Designing a minibinder against Pai 1

The most distinctive residue of the site was a histidine, set in a strand just ahead of an aspartate and a phenylalanine. It belonged to the target, protease synthase and sporulation negative regulatory protein Pai 1 from Companilactobacillus.

Target sequence: MENIIECKVSDVKELSEMSIKTFSETFAKDNTEKNMKEFLDGSYNVSALERELKDENSKFYFLIHDGDKAGYLKINLESNLVDLENILEIERIYLLKDYQNHGLGKSLMNYAQNMALDLHKDGICLGVWENNFKAQRFYARQGFKKVGAHDFNLGDSRQTDYTLLKKFAK

Starting 83-residue binder: MMMKQERYRKVAKEIARRVREAMENGEDLDKVMEELKKEYLKELGFEDEDKLQLFFKKIEIEGEQELFLVVRIDGEEWEYLID

The predicted pose of the binder on its target:
């Protein structure tokens, strides 16, 4: 049985462990050990996540499947990915490898989209790595379209994220 | 670092918002972009004018030409669909 619950500041250690594991499972083979360690130590340490949990713009949720935490979702109520106002951002949406391909990604996506609709947002946006073709196809099926990109350095590697947007009908 | 990247992203977003507004108002986009470059070079404290570049890029998507604004700041680049 699946359920989606909001993370509290008291959950920060478990959130850190989940964030590190899901990110590593997703990106480790495409990055050096050094680049991975630098990113994880800087972004997913307990102190960094505690600040994000206390930030009123950001919300975190665990996905529970059969009593197990199977993944997590981070949303931002306002986004800097697009030049539009009143757009909810999915900043992180991840499942542990053992829970992938069970329809749980769609469950997290539906939860975020319903939240955006309940908050009267004009749309929902996210970033996706240019080489994550599986995720890109999933988002396209959900109605997201490319509206931008961001080129940046991750350690010694040059990376590009695409910005995708789904506008809601009026 | 992380703070610098967030600052650049906010500048790029604001530039894109103002270019979109100018396009919707029928303003001279070349003039608007020149003014924005001057303004944000000063705000960002860049002496090297090449550290902030603004330009348009046309890309064909599904048979239609789409206009993207590109904002390049100190080696990082953001693209915005504005058409």
């Amino acid at each position: 049985m699946e359920n989606i619950i909001e993370c509290k500041v008291s959950d920060v250690k478990e959130l850190s462990e989940m964030s590190i594991k899901t990110f590593s499972e997703t990106f480790a083979k495409d990055n050096t050990e050094k680049n991975m360690k630098e990113f994880l130590d800087g972004s997913y340490n307990v102190s960094a996540l505690e600040r994000e949990l206390k930030d009123e713009n950001s919300k975190f949720y665990f996905l529970i499947h059969d009593g197990d935490k199977a993944g997590y979702l981070k949303i931002n109520l306002e986004s800097n990915l697009v030049d539009l106002e009143n757009i909810l951002e999915i900043e992180r949406i991840y499942l542990l490898k053992d829970y992938q391909n069970h329809g749980l990604g769609k469950s997290l996506m539906n939860y975020a989209q319903n939240m955006a609709l309940d908050l009267h947002k004009d749309g929902i946006c996210l970033g996706v790595w240019e080489n994550n073709f599986k995720a890109q196809r999933f988002y396209a099926r959900q109605g997201f379209k490319k509206v931008g990109a961001h080129d940046f350095n991750l350690g010694d590697s040059r990376q590009t994220d695409y910005t995708l947007l789904k506008k809601f009908a009026k | 670092m992380m703070m610098k990247q967030e600052r650049y992203r906010k500048v790029a977003k604001e530039i894109a918002r103002r270019v979109r507004e100018a396009m919707e108002n029928g303003e001279d986009l070349d003039k608007v972009m020149e003014e924005l470059k001057k303004e944000y070079l000063k705000e960002l404290g860049f002496e090297d004018e090449d550290k902030l570049q603004l330009f348009f890029k046309k890309i064909e998507i599904e048979g239609e030409q789409e206009l993207f604004l590109v904002v390049r700041i100190d080696g990082e680049e953001w693209e915005y669909l504005i058409d």

All structures and binding effects described here were computed, and none was measured. Mutations always refer to the binder, and each candidate was compared with the baseline, the best design up to that point.

The first candidate, K13H+F68V, changed the first helix and second strand of a starting design with no reliable docking position. Predicted binding worsened. The candidate did not dock convincingly either, leaving no contacts to explain the difference, and the baseline stayed.

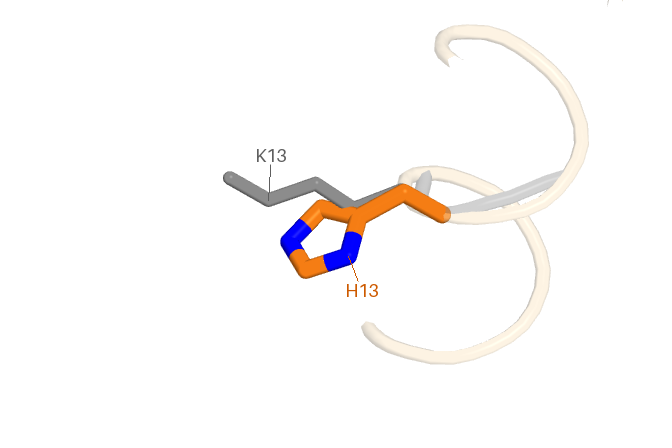
K13H, with the old binder laid onto the new pose and no target residue close enough to draw; close-ups show old side chains in gray, new ones in orange and target residues in blue. Only one of the repeated predictions is pictured each time, with dashes for its possible hydrogen bonds; only those that persist from model to model count as bonds in the text.

R9Q+R17K+E43V altered both helices, again with no established contacts to lose. It improved predicted binding and became the baseline. A defined complex appeared, with Q9 against the target's N80 and K17 in a salt bridge with its E85, while V43 made no lasting contact. The polar, acidic target loop plausibly suited the new glutamine and lysine, though no mutation was tested alone.

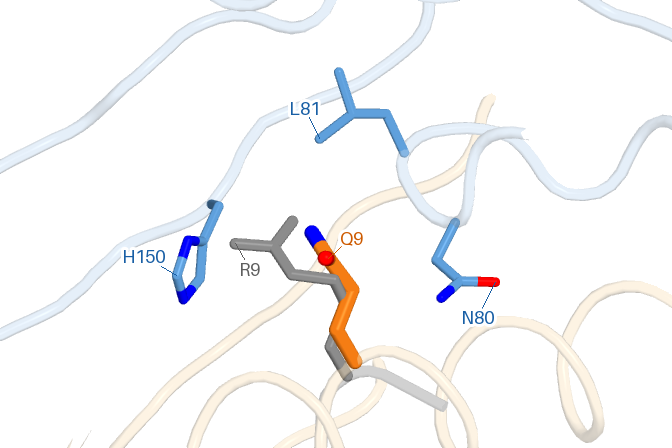
R9Q with target residues N80, L81 and H150.

R20V+E76A replaced a helix arginine that paired with the target's D83 and a third-strand glutamate that hydrogen-bonded to its H150 and lay against F152. Applied to the baseline, it disfavored binding in the model and was dropped. The binder no longer had a reliable placement, perhaps because neither nonpolar replacement could supply those polar links.

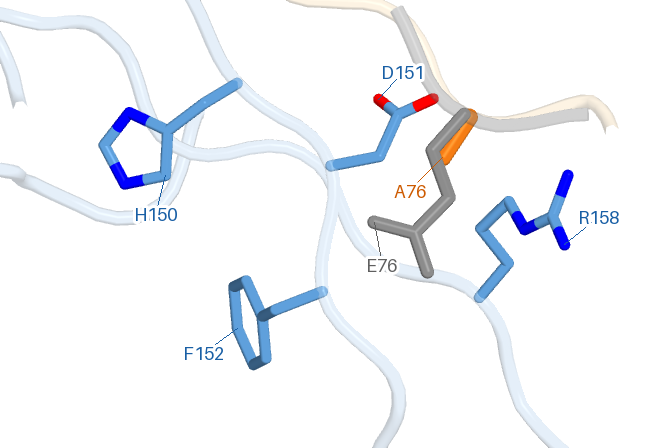
E76A with target residues H150, D151, F152 and R158.

In F68P+L81R, the old second-strand phenylalanine had grazed the target's V147 and G148, while the third-strand leucine had both packed and made a backbone hydrogen bond with V147. Introducing the pair sharply lowered predicted affinity, and it was discarded. Docking became uncertain. Proline could have disrupted the binder's sheet, and arginine may have been a poor neighbor for valine.

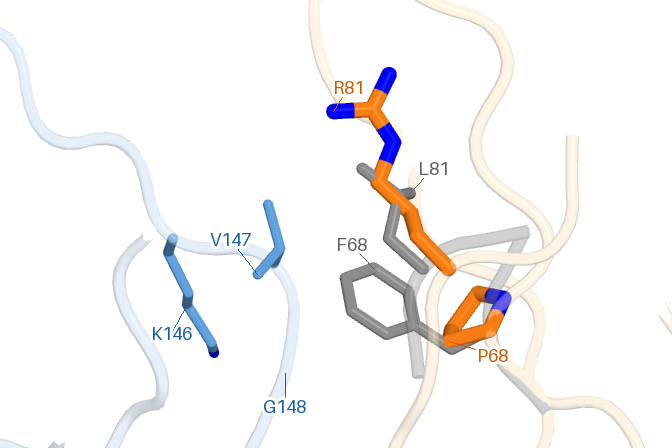
L81R and F68P, laid onto the earlier design's pose, with target residues K146, V147 and G148.

A16R changed a first-helix alanine that rested against the target's D83. Predicted binding afterward was far weaker, so alanine stayed. No convincing complex remained. Arginine beside aspartate looks attractive, but the helix probably sat too close to the loop to accommodate it.

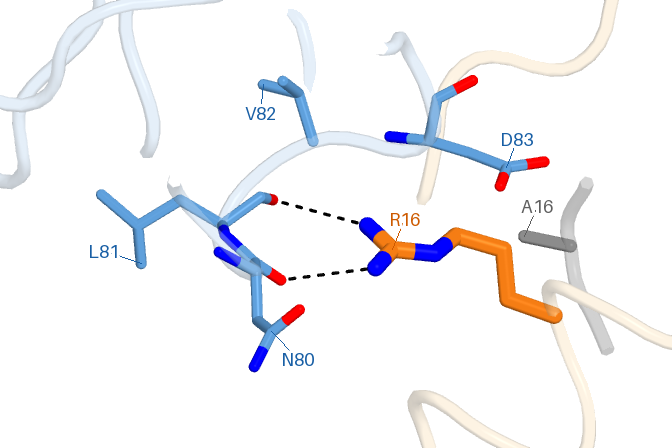
A16R with target residues N80, L81, V82 and D83.

R20S+Y80M replaced the arginine bridging to the target's D83 and a third-strand tyrosine lying against its V82 and D83. In the model, this appeared to impair binding severely, and it was set aside. The defined pose was lost, as in the earlier candidate lacking R20, although removing the aromatic ring could also have been responsible.

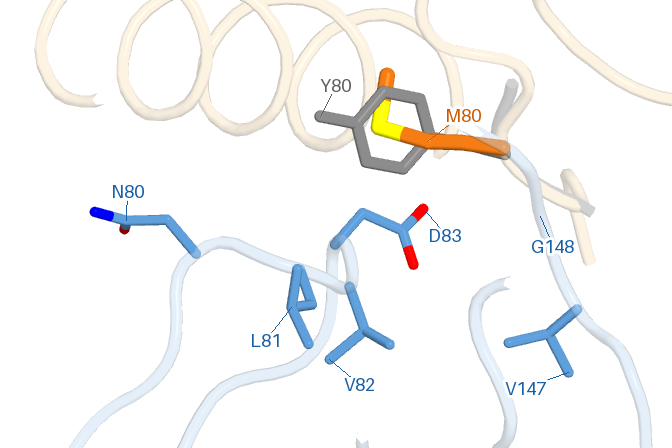
Y80M with target residues N80, L81, V82, D83, V147 and G148.

In E77T+I82M, the third-strand glutamate had made a backbone hydrogen bond with the target's D151, bringing two negative charges close, and the isoleucine just beyond the strand had brushed its D83. Predicted binding improved, and both mutations were kept. T77 preserved the backbone bond and M82 the light touch, while the binder's K13 lost a salt bridge to the target's E85. Relief of repulsion was a likely contributor, and threonine also suits strands.

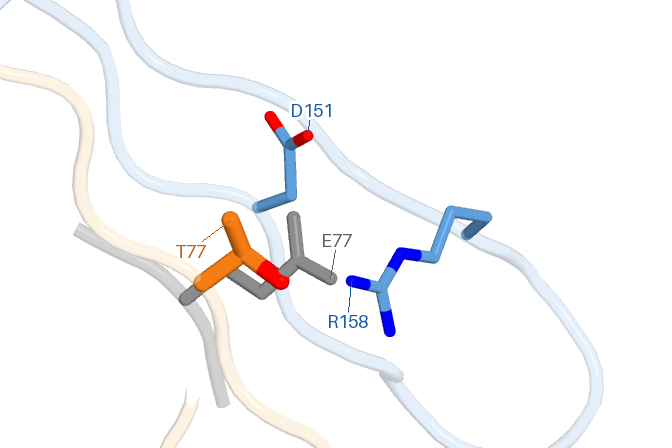
E77T with target residues D151 and R158.

T77I+L81Q changed the third-strand residues whose backbones paired with the target's D151 and V147. It weakened predicted binding and was not kept. Both backbone bonds and the packing on V147 survived, but the binder's E76 lost contact with the target's F152. The mutations may have mismatched their surroundings, putting a hydrocarbon beside aspartate and an amide beside valine.

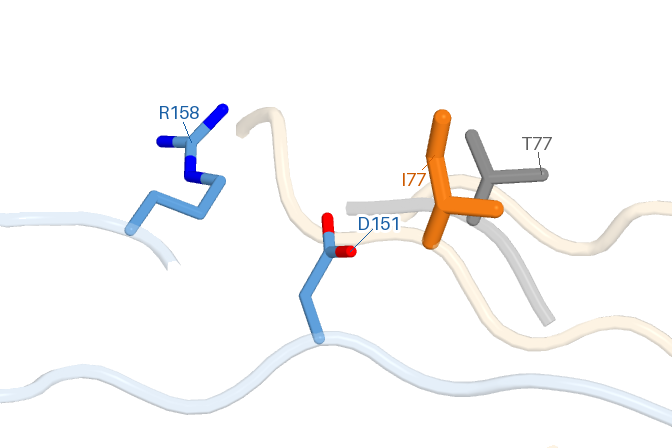
T77I with target residues D151 and R158.

K17V+L81K replaced the helix lysine that paired with the target's E85 and the strand leucine on its V147. The model disfavored this combination, leaving the baseline unchanged. V17 touched the target's D83 instead, K81 kept the V147 contacts, and the binder's K13 regained its bridge to E85. That bridge apparently could not offset losing K17, the leucine, or both.

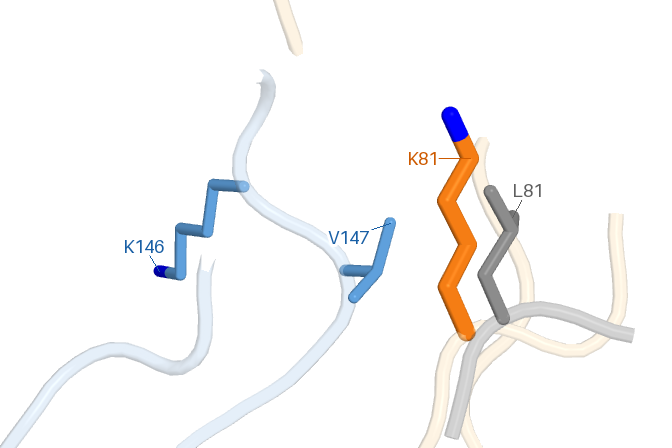
L81K with target residues K146 and V147.

A16Q+E79A changed the helix alanine against the target's D83 and a third-strand glutamate that packed and backbone-bonded with its A149, close to the like charge of D151. Introducing these mutations greatly lowered predicted affinity, and neither was retained. The binder had no dependable pose. Given the A16R result, crowding at position 16 was the likelier cause.

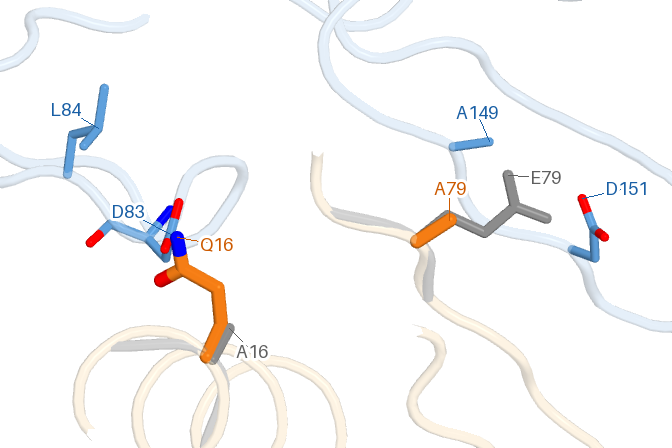
E79A and A16Q, laid onto the earlier design's pose, with target residues D83, L84, A149 and D151.

E79R changed only that glutamate, the partner of the target's A149 and neighbor of its D151. Predicted binding was stronger, making this the baseline. R79 kept the backbone bond and formed a salt bridge with D151, and the binder's K13 again bridged to the target's E85. Turning repulsion into attraction was the natural explanation.

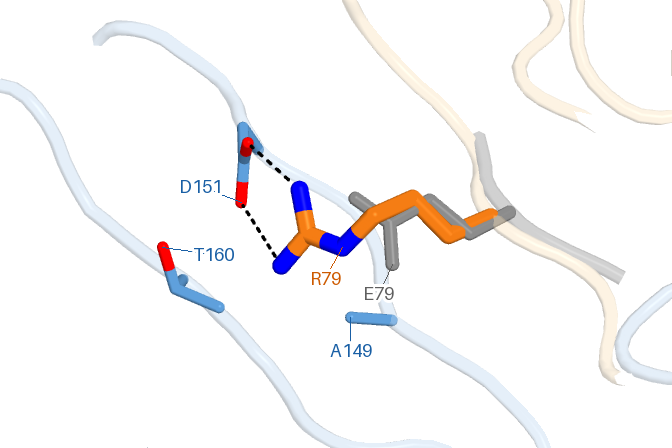
E79R with target residues A149, D151 and T160.

In M3L+K13M, the N-terminal loop methionine had no persistent contact, whereas the helix lysine had hydrogen-bonded to the backbone of the target's S79, packed on N80 and paired with E85. Modeled binding appeared essentially unaffected, and the baseline stood. L3 stayed clear of the target, M13 kept only the N80 packing, and the binder's K17 stopped packing on E85. Those polar links of K13 may have been worth little, as exposed ones often are.

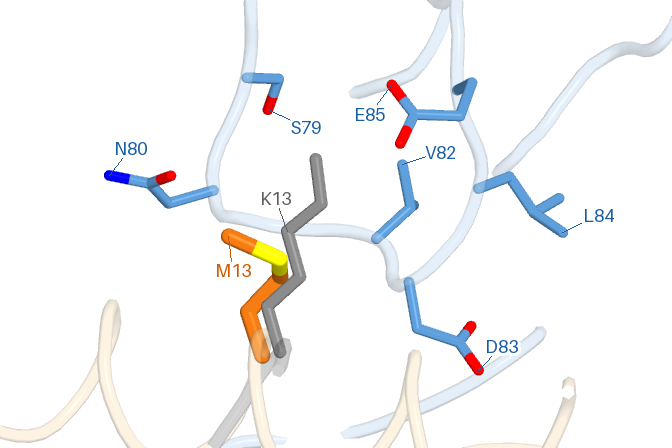
K13M with target residues S79, N80, V82, D83, L84 and E85.

I61L+R72E changed residues in the first and second strands, neither in steady contact with the target. Predicted binding improved, and the pair was carried forward. L61 reached the target's K146, and the binder's K10 settled against its N80, while E72 remained outside the interface. Leucine may have fitted the hydrocarbon stem of K146 better, but the charge reversal could also have mattered.

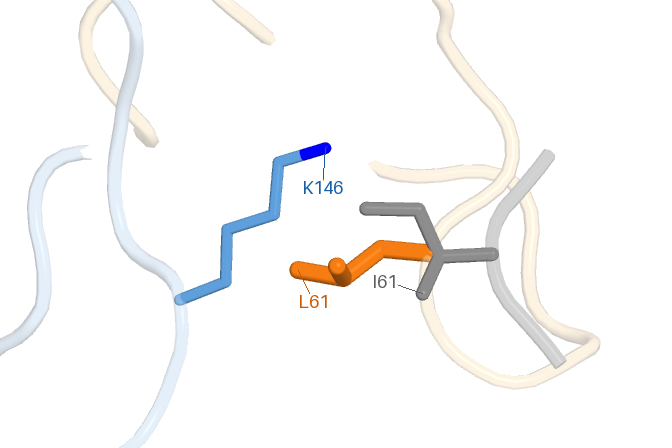
I61L with target residue K146.

Q9Y+F68I replaced the helix glutamine on the target's N80 and the strand phenylalanine skimming its V147 and G148. It weakened predicted binding and was rejected. Y9 lay against the target's L81 and H150, hydrogen-bonding to the latter, but I68 made no steady contact and the binder's L61 left the target's K146. The new ring contacts apparently did not repay those given up.

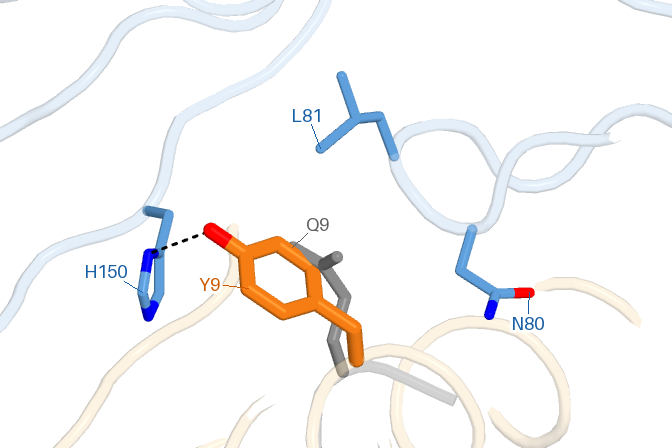
Q9Y with target residues N80, L81 and H150.

E6K+E66S removed glutamates from the first helix and second strand, neither with a lasting target contact. Applied to the baseline, it favored binding in the model and was adopted. The new residues made no steady contacts either, so the interface did not explain the gain. Less negative charge near an acidic site was one possibility.

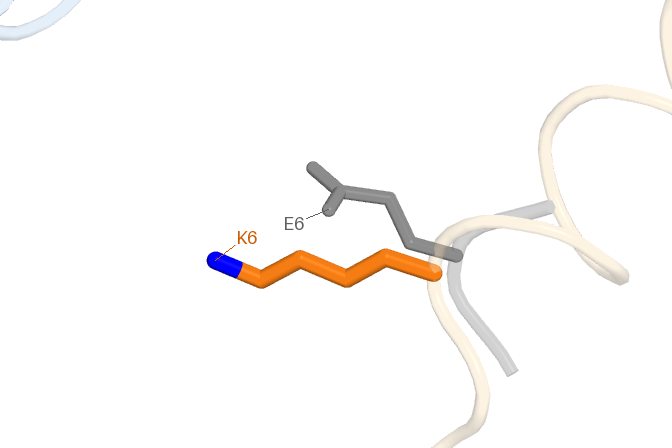
E6K, with no target residue close enough to draw.

In Q9H+E76D, the helix glutamine had hydrogen-bonded to the backbone of the target's N80 and packed on its N80 and L81, while the strand glutamate had hydrogen-bonded to its H150 and packed on H150 and F152. Introducing the pair lowered predicted affinity, so the baseline remained. H9 touched the target's H150 instead, and the shorter D76 kept F152 but traded H150 for a salt bridge with R158. The binder's K10 also left N80. As with Y9, losing hold of that loop may have been costly.

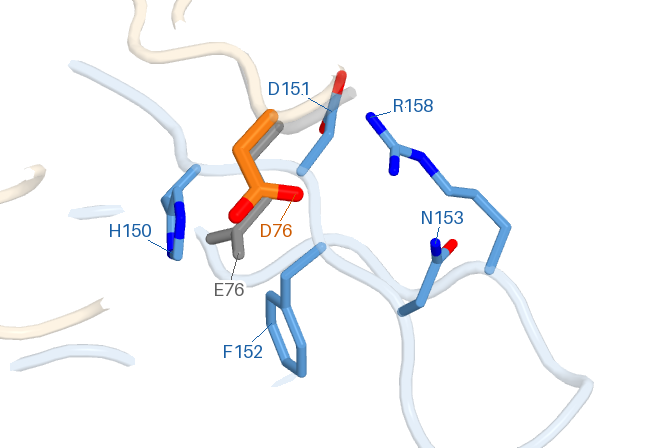
E76D with target residues H150, D151, F152, N153 and R158.

The best design carried E6K+R9Q+R17K+E43V+I61L+E66S+R72E+E77T+E79R+I82M. It had a confidently modeled interface and was predicted to bind far better than the start.

Final sequence: MMMKQKRYQKVAKEIAKRVREAMENGEDLDKVMEELKKEYLKVLGFEDEDKLQLFFKKIELEGEQSLFLVVEIDGETWRYLMD

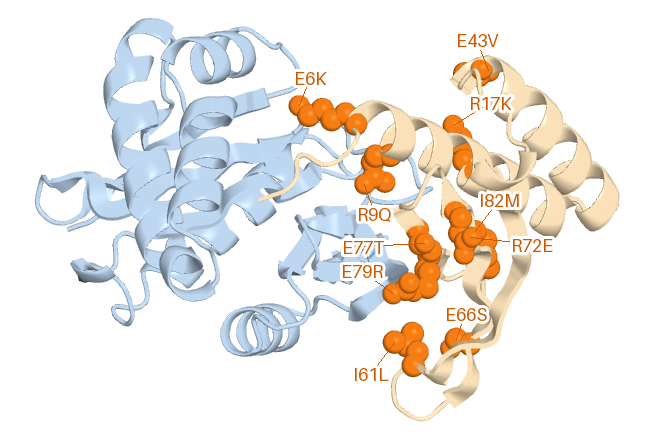
The whole final complex, with the target in pale blue, the binder in pale orange and side chains that differ from the start as orange spheres.

The predictions favored a binder strand pairing through positions 77, 79 and 81 with the backbone of the target's D151, A149 and V147. Near D151 they preferred small, polar threonine at 77 and, on direct evidence, arginine at 79 over glutamate. The binder's E76 and W78 met the target's H150, and its Y80 lay on D83. Every candidate replacing L81 with a polar or charged residue fared worse, though each carried another mutation.

Against the target loop from N80 to E85, the predictions favored a helix with glutamine at 9, a small residue at 16, and positive side chains at 17 and 20 to meet E85 and D83. Position 13 seemed more tolerant. The clearest things to avoid were bulk at 16 and negative charge beside D151, with more tentative warnings against rings at 9, proline at 68, and shortening E76 or R20.